Fitting a minibinder to a DUF4367 protein

How does a small helical protein cover a surface where oily and aromatic side chains lie among charged ones? Burying the first kind is usually favorable, while taking water away from the second has a cost unless a polar partner replaces it. That is the problem posed by this site, made of strands, helices and loops on a DUF4367 domain-containing protein from Ignavibacteria.

The target sequence, possibly one domain of the protein: MKKLFLIFCIAAALLPGCSNNTDYLPEDFFGLKLTKTMSDDDASRFVNKLHFKTVTSQNNKIGYYEGEPGSAIIYLTIYDDEESAASEAGRMIEKISPGKTLFTDSEFIKINDKTVYQCFGMGKSHFVFTKDSVLFWISVDTYFAKRFLADYLDYLS

The starting minibinder, 68 residues long: MTLEELKRRFSSPQERAKFLLEELSRQRVEAGEPDSQEGEIFFLHGMIAFFFSDDDDEFLEDLIEQLQ

Computed backbone of the complex, before any changes:
């Protein structure tokens, strides 16, 4: 009776699966609409052959949000484990910090009890943090940026 | 322009990346890329890719190559 079940389990093991079922890029969020998405394939066309060579994950996703409040961009990379995501976040934050001329007023802040690296540049607030095995870079128009992030962190939880 | 010239002109890797990406973004607009959203995404994308990279000079050399 369960021979078909065994075949199903084998087939499921062969699927190129994301073990993370969270929808990181909801179609509507915070009064904004997801107007454009990019994956690794689209990103290489966008930056030509500039692969994210230092990103070991094939799961880069980018969402652009636009609406009446303004705009936001959610970048994320899914790593193999939480330690990898945390290590890459630390390296990225150290790399941002020496370049004060482009990104300013960097600090760690707390939003919804989560510690987040914040900086400002190009008219936006930028947030860097990890959750599980995922590294996030979120850029949001500064005047609503903290509210956007607070709602997004609630959505992820 | 060479990586050595960039290093003399700009004191930080971020500024070098910013300069090259601004130049590439301008070339894309001049080449008839009509989507303004894609142009803004291109520049921010490139800066974030720079921060994800583990070899600044290699990343910058790729950008220099694309400008030619």
């Amino acid at each position: 009776m369960k021979k078909l079940f065994l075949i199903f389990c084998i087939a499921a093991a062969l699927l190129p699966g994301c073990s993370n079922n969270t929808d990181y890029l909801p179609e509507d969020f915070f009064g904004l609409k997801l107007t454009k998405t990019m994956s690794d394939d689209d990103a290489s066309r966008f930056v030509n052959k500039l692969h994210f060579k230092t990103v070991t994950s094939q799961n880069n996703k980018i969402g652009y949000y636009e609406g009446e409040p303004g705009s936001a961009i959610i970048y994320l990379t899914i790593y193999d484990d939480e330690e990898s995501a945390a290590s890459e976040a630390g390296r990225m934050i150290e790399k941002i910090s020496p370049g004060k001329t482009l990104f300013t007023d960097s600090e760690f802040i707390k939003i919804n009890d989560k510690t987040v690296y914040q900086c400002f540049g190009m008219g936006k607030s930028h947030f860097v943090f990890t959750k599980d095995s995922v590294l996030f870079w979120i850029s949001v128009d500064t005047y609503f940026a903290k509210r956007f992030l607070a709602d997004y962190l609630d959505y992820l939880s | 322009m060479t990586l050595e010239e960039l290093k003399r002109r700009f004191s930080s890797p971020q500024e070098r990346a910013k300069f090259l990406l601004e130049e590439l973004s301008r070339q894309r607009v001049e080449a008839g890329e009509p989507d303004s959203q894609e142009g803004e995404i291109f520049f921010l994308h490139g800066m974030i890719a720079f921060f994800f990279s583990d070899d600044d000079d290699e990343f910058l050399e790729d950008l220099i190559e694309q400008l030619q």

All the structures and binding outcomes here come from computation, and none from measurement. Each variant carries one or more swaps in the binder and is compared with the working design, the best one so far.

What happens with L44T+S53Y, in the binder's third helix and the loop after it?

Result: The pair is predicted to weaken binding. Leu44 rests against the target's Ile73 and Met122, whereas the shorter threonine only grazes Met122. Tyr53 reaches the target's His51 and Lys53 but gives up serine's hydrogen bonds to the target's Arg91 and, in part, Lys95. Either swap could be responsible, and neither is kept.

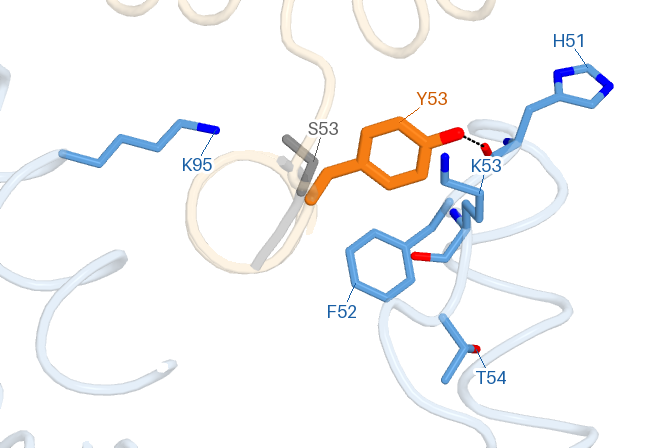
S53Y, with the old side chain in gray, the new one in orange, and target residues including His51, Lys53 and Lys95 in blue. Here and below, any dashes link polar atoms that lie close in one sampled model; the text goes by what most predictions agree on, which may be fewer bonds.

What does E15Q do in the second helix?

Result: Predicted binding is about the same. Glu15 lies against the target's Thr101, and the uncharged glutamine finds no lasting partner. That contact and the charge both seem dispensable here. The working design keeps glutamate.

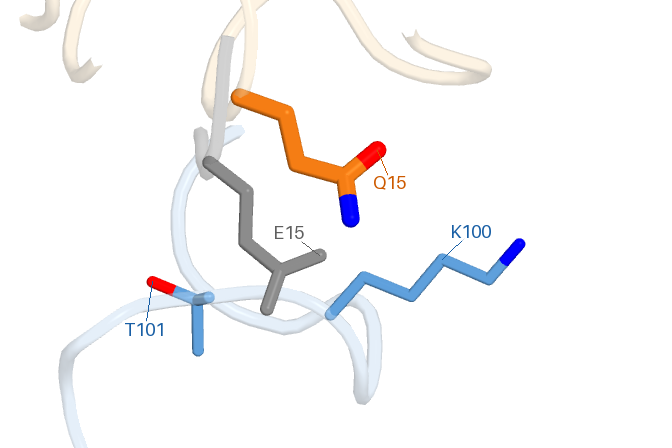
E15Q beside the target's Lys100 and Thr101.

How does H45M, in the middle of the third helix, compare?

Result: This variant is expected to be a stronger binder, and it becomes the working design. His45 touches the target's Met38, Phe46 and Ile62; methionine keeps Ile62 and trades the others for Ala43 and Tyr75. A flexible, nonpolar chain plausibly suits these largely hydrophobic surroundings better than a polar ring.

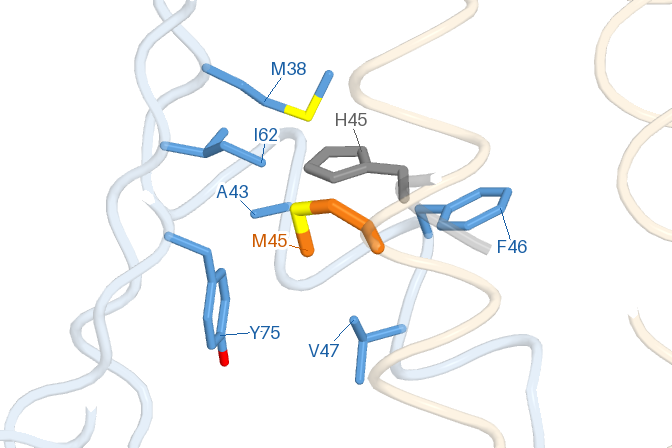
H45M among the target's Met38, Ala43, Phe46, Ile62 and Tyr75.

What about L44M+F50D, both in the third helix?

Result: The complex is predicted to be greatly destabilized. In the working design, Leu44 sits against the target's Ile73 and Trp137, while Phe50 lies along the target's Lys95 and makes a backbone hydrogen bond to it. The variant has no reliable bound arrangement, so its contacts cannot be read or the swaps separated. Both are dropped.

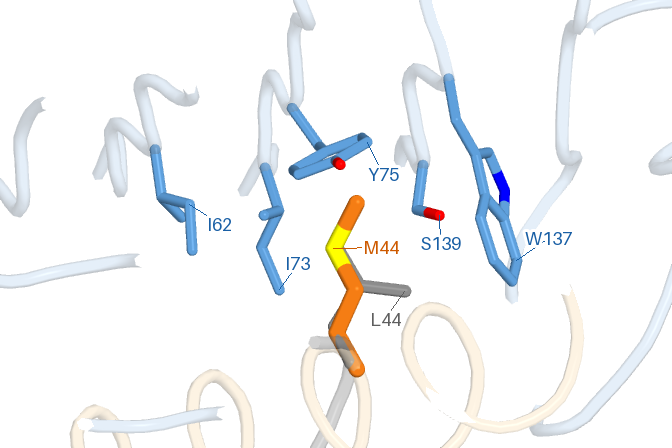
L44M with the target's Ile62, Ile73, Tyr75, Trp137 and Ser139.

Where does G39A+M45H, in the same helix, lead?

Result: Binding is predicted to weaken, so Gly39 and Met45 stay. Neither glycine nor alanine at 39 makes steady contact with the target. His45 exchanges the target's Ala43 for Phe46 and gains a hydrogen bond to its Tyr64. The outcome agrees with the earlier preference for methionine, although alanine may contribute.

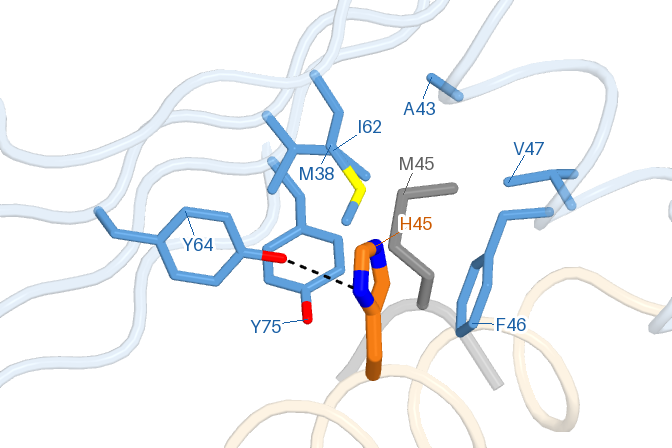
M45H near the target's Ala43, Phe46, Ile62, Tyr64 and Tyr75.

How does the binder take L21S+F50W, in the second and third helices?

Result: A far weaker binder is expected, and the pair is discarded. Leu21 only brushes the target's Phe46, and Phe50 leans on the target's Lys95; after the swaps, the binder cannot be placed with confidence. Serine might loosen the binder's own fold, or tryptophan might be too bulky, but the contacts cannot decide.

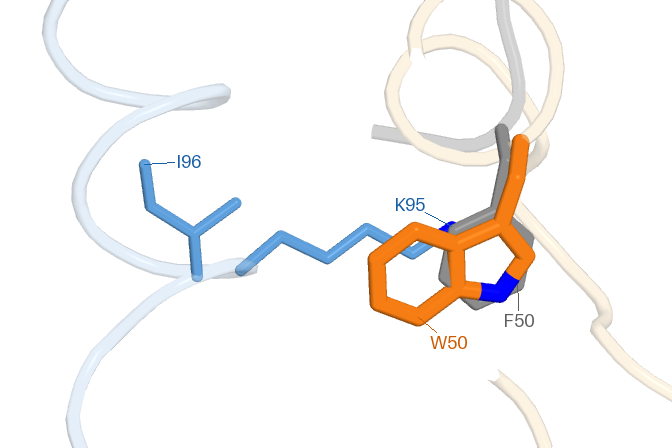
F50W next to the target's Lys95 and Ile96.

What does L44N do by itself?

Result: It is predicted to destabilize the complex. Asparagine still touches the target's Ile73 but loses leucine's contact with its Trp137. The two side chains are of similar size, so the likely trouble is a polar amide on a hydrophobic surface. That also fits the earlier threonine variant. Leu44 stays.

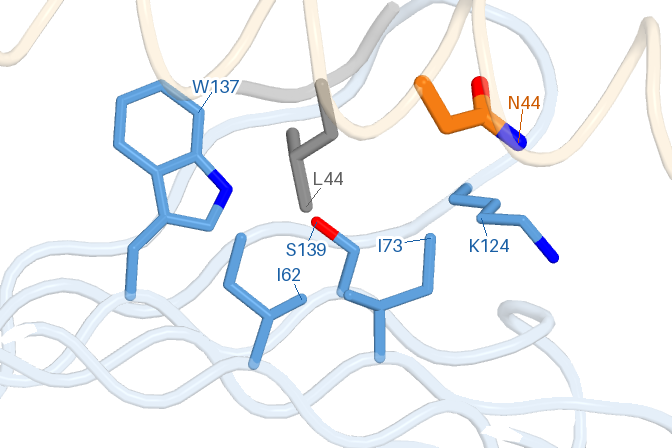
L44N with target residues including Ile62, Ile73 and Trp137.

And F50E by itself?

Result: This swap is predicted to weaken binding sharply. Glutamate keeps the backbone hydrogen bond to the target's Lys95 and replaces the ring's packing with a salt bridge. Meanwhile the binder's Phe51 loses contact with that lysine, and its Ser53 loses a hydrogen bond to it. Lysine has a long hydrocarbon stem, and covering it may be worth more than pairing with its exposed charge. Phe50 is retained.

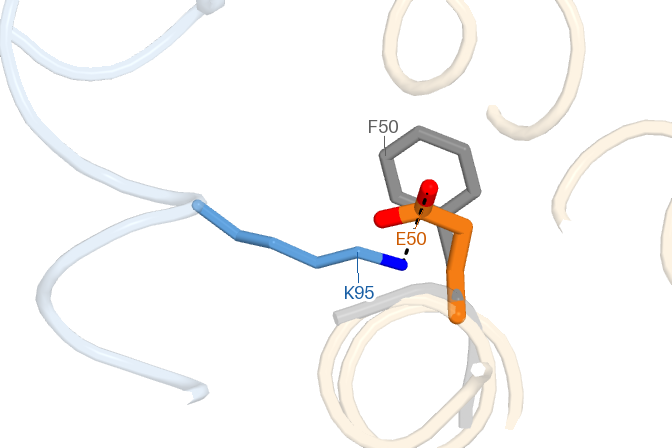
F50E beside the target's Lys95.

What follows from F42M+D54E, in the third helix and the next loop?

Result: The variant is expected to be a weaker binder and is set aside. Phe42 touches the target's Met38 and Phe46, while methionine keeps only Phe46. Asp54 forms a salt bridge with the target's Arg91, which the longer glutamate hardly reaches. Both swaps preserve the broad chemistry yet lose a contact, and either might explain the decline.

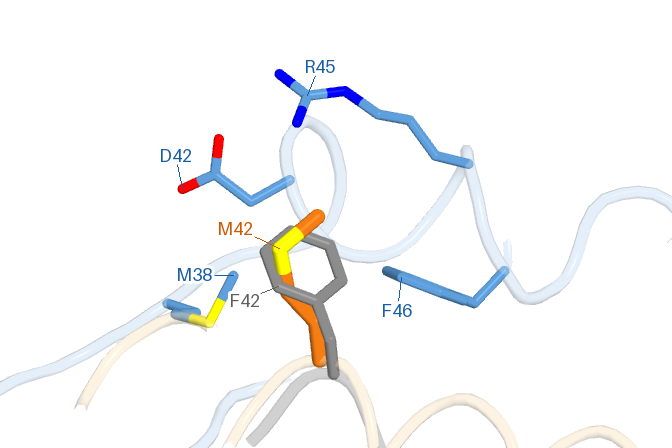
F42M near the target's Met38, Asp42, Arg45 and Phe46.

What is the effect of E40L, early in the third helix?

Result: Predicted binding hardly changes. Glu40 packs against the target's Tyr64 and hydrogen-bonds to it, whereas leucine just skims the target's Met122. The binder shifts, and its Gln37 takes up a hydrogen bond to Tyr64, perhaps compensating. Glu40 remains.

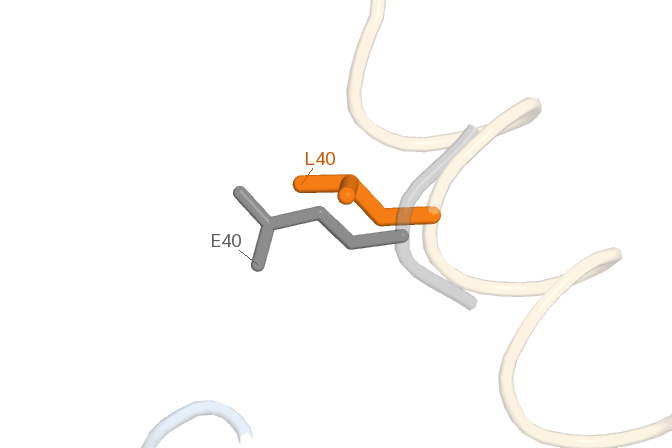
E40L, with the old binder laid onto the new pose and no target residue close enough to be drawn.

How does M45R fare?

Result: Arginine is predicted to weaken binding. It forms a salt bridge with the target's Asp40 and touches its Phe52 and Ile62, but loses methionine's contacts with Ala43 and Tyr75. As with histidine, a polar bond apparently fails to repay the cost of placing a polar group here. Met45 stays.

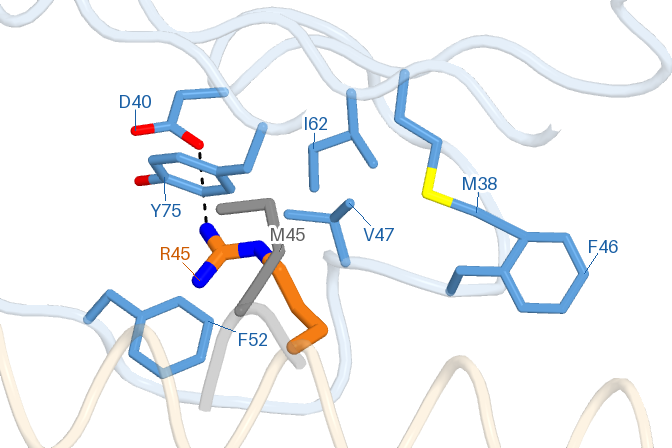
M45R among target residues including Asp40, Phe52, Ile62 and Tyr75.

What does one added hydroxyl do, in F52Y at the end of the third helix?

Result: The complex is predicted to be destabilized, so phenylalanine is kept. Tyrosine preserves the packing against the target's Met92 and Leu135 and the backbone hydrogen bond to its Arg91. It gains a hydrogen bond to the target's Thr77 but loses the target's Phe52, Val55 and Thr56. Accommodating the hydroxyl probably pulls the ring away from part of its seat.

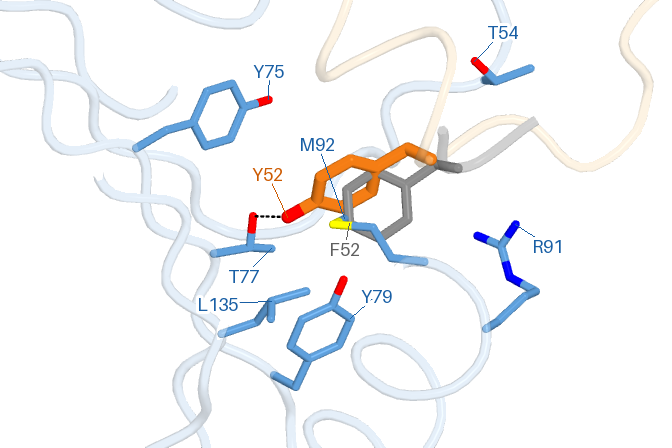
F52Y with target residues including Thr77, Arg91, Met92 and Leu135.

What about the neighboring swaps F50V+F51W?

Result: Together they are predicted to weaken binding greatly, and neither is adopted. Phe51 normally nestles among the target's Met92, Lys95, Ile96, Phe103 and Trp137, with Phe50 alongside Lys95. No dependable pose emerges for the variant. Tryptophan may crowd that pocket, but every variant lacking Phe50 has fared very poorly, so valine could be enough.

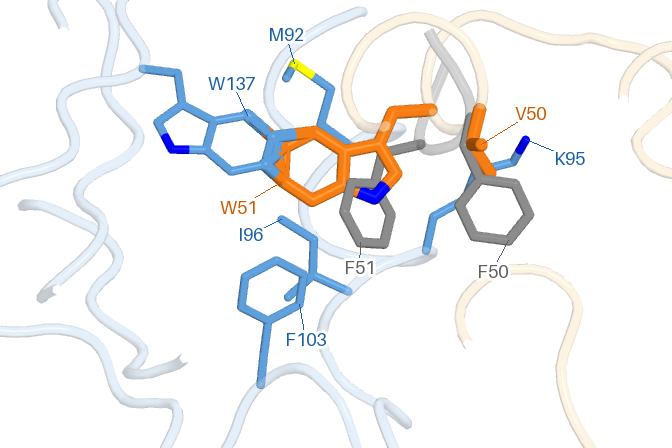
F50V+F51W with the target's Met92, Lys95, Ile96, Phe103 and Trp137.

What happens when E40R reverses a charge?

Result: The variant is expected to bind about as well as the working design, which stays unchanged. Like leucine, arginine leaves the target's Tyr64 and only grazes its Met122 as the binder shifts. With acidic, nonpolar and basic side chains all comparable, position 40 seems to contribute little.

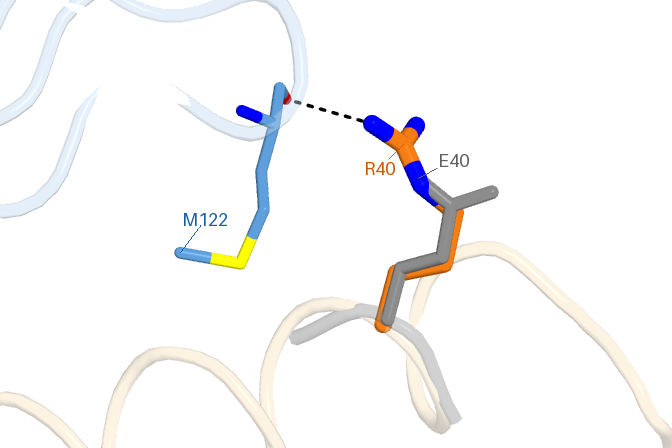
E40R near the target's Met122, with the old binder laid onto the new pose.

What does D62L do in the fourth helix?

Result: No real change in binding is predicted. Asp62 both touches and hydrogen-bonds to the target's His51, and leucine keeps only the packing. The bond may be worth little because water can supply a substitute. Asp62 is kept.

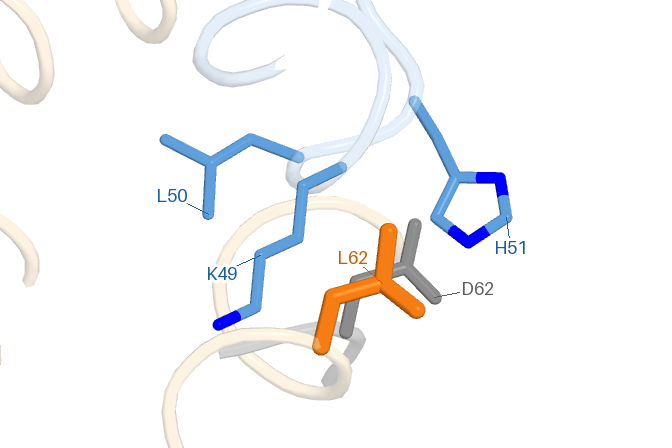
D62L beside the target's Lys49, Leu50 and His51.

How about R28L+P34M, in the second helix and the loop that follows?

Result: The pair is predicted to stabilize the complex, and both swaps enter the working design. Neither Arg28 nor Pro34 has a steady target contact, but leucine and methionine both settle against the target's Phe46. The binder's Phe42 leaves that ring and gains the target's Val47. Extra nonpolar cover for Phe46 is a plausible cause, though neither swap can be credited alone.

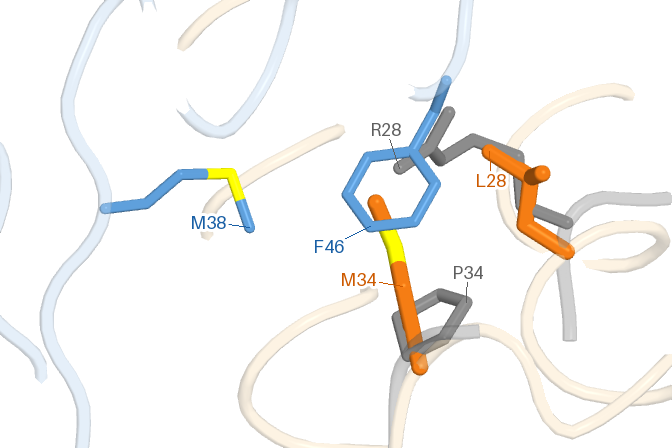
R28L+P34M with the target's Met38 and Phe46.

What comes of Q66N, near the end of the fourth helix?

Result: A stronger binder is expected, and Asn66 joins the working design. Like glutamine, it touches the target's Val47, and it adds a hydrogen bond to the backbone of the target's Asn48. Being one carbon shorter probably places the amide at a suitable distance without sacrificing packing.

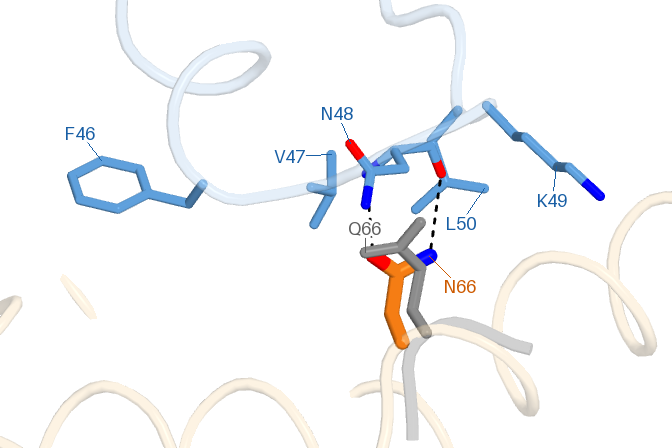
Q66N beside the target's Val47, Asn48 and neighboring residues.

How does I41F+F51V, in the third helix, turn out?

Result: It is predicted to destabilize the complex severely and is not carried forward. Phe41 keeps the target's Lys36, Tyr64 and Ile73 and gains Phe46, but loses isoleucine's contacts with Thr37, Met38 and Ile62. Val51 still reaches the target's Ile96, Phe103 and Trp137, exchanging Lys95 for Met92. The whole binder shifts. A ring may be too large at 41, or valine too small at 51, or both.

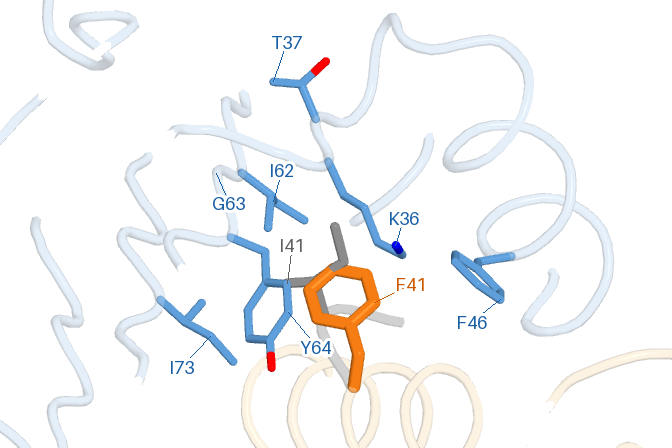
I41F among target residues including Lys36, Thr37, Phe46, Ile62, Tyr64 and Ile73.

The best design overall carries R28L+P34M+H45M+Q66N. It is expected to be a far stronger binder than the starting one, and its interface is modelled with confidence.

Its sequence: MTLEELKRRFSSPQERAKFLLEELSRQLVEAGEMDSQEGEIFFLMGMIAFFFSDDDDEFLEDLIENLQ

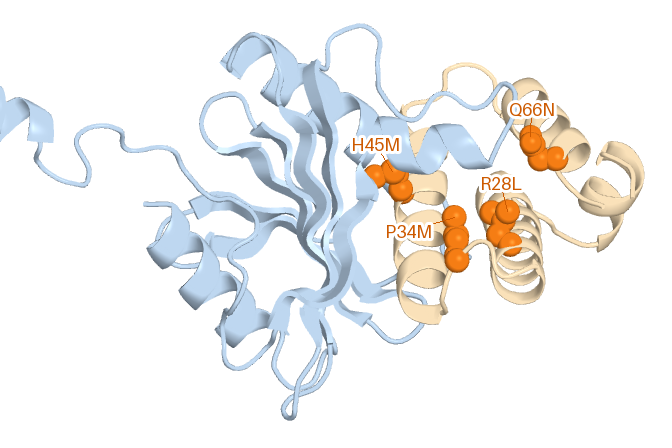
The whole final complex, with the target in pale blue, the binder in pale orange, and side chains that differ from the start as orange spheres.

So what does this target want? The predictions favor a hydrophobic face on the binder's third helix. Leu44 covers the target's Ile73 and Trp137, Met45 lies against its Ile62 and Tyr75, and Phe52 meets its Met92 and Leu135. Phe50 along the target's Lys95 appears especially important. Ile41, Phe42 and Phe51 also pack extensively and are best preserved, although they are changed only in paired swaps, and Ile48 contacts the target's Tyr75 and Trp137 but is untested.

Around that core, the predictions favor the nonpolar pair Leu28 and Met34 on the target's Phe46, and a short amide at 66 that can reach the target's backbone. The binder's Ser53, Asp54 and Asp56 supply polar partners for the target's Lys95 and Arg91, though their separate worth is unknown. Binder positions 15, 40 and 62 tolerate the swaps tried. What the predictions disfavor is a polar or charged group at 44, 45, 50 or 52, even when it brings a new hydrogen bond or salt bridge.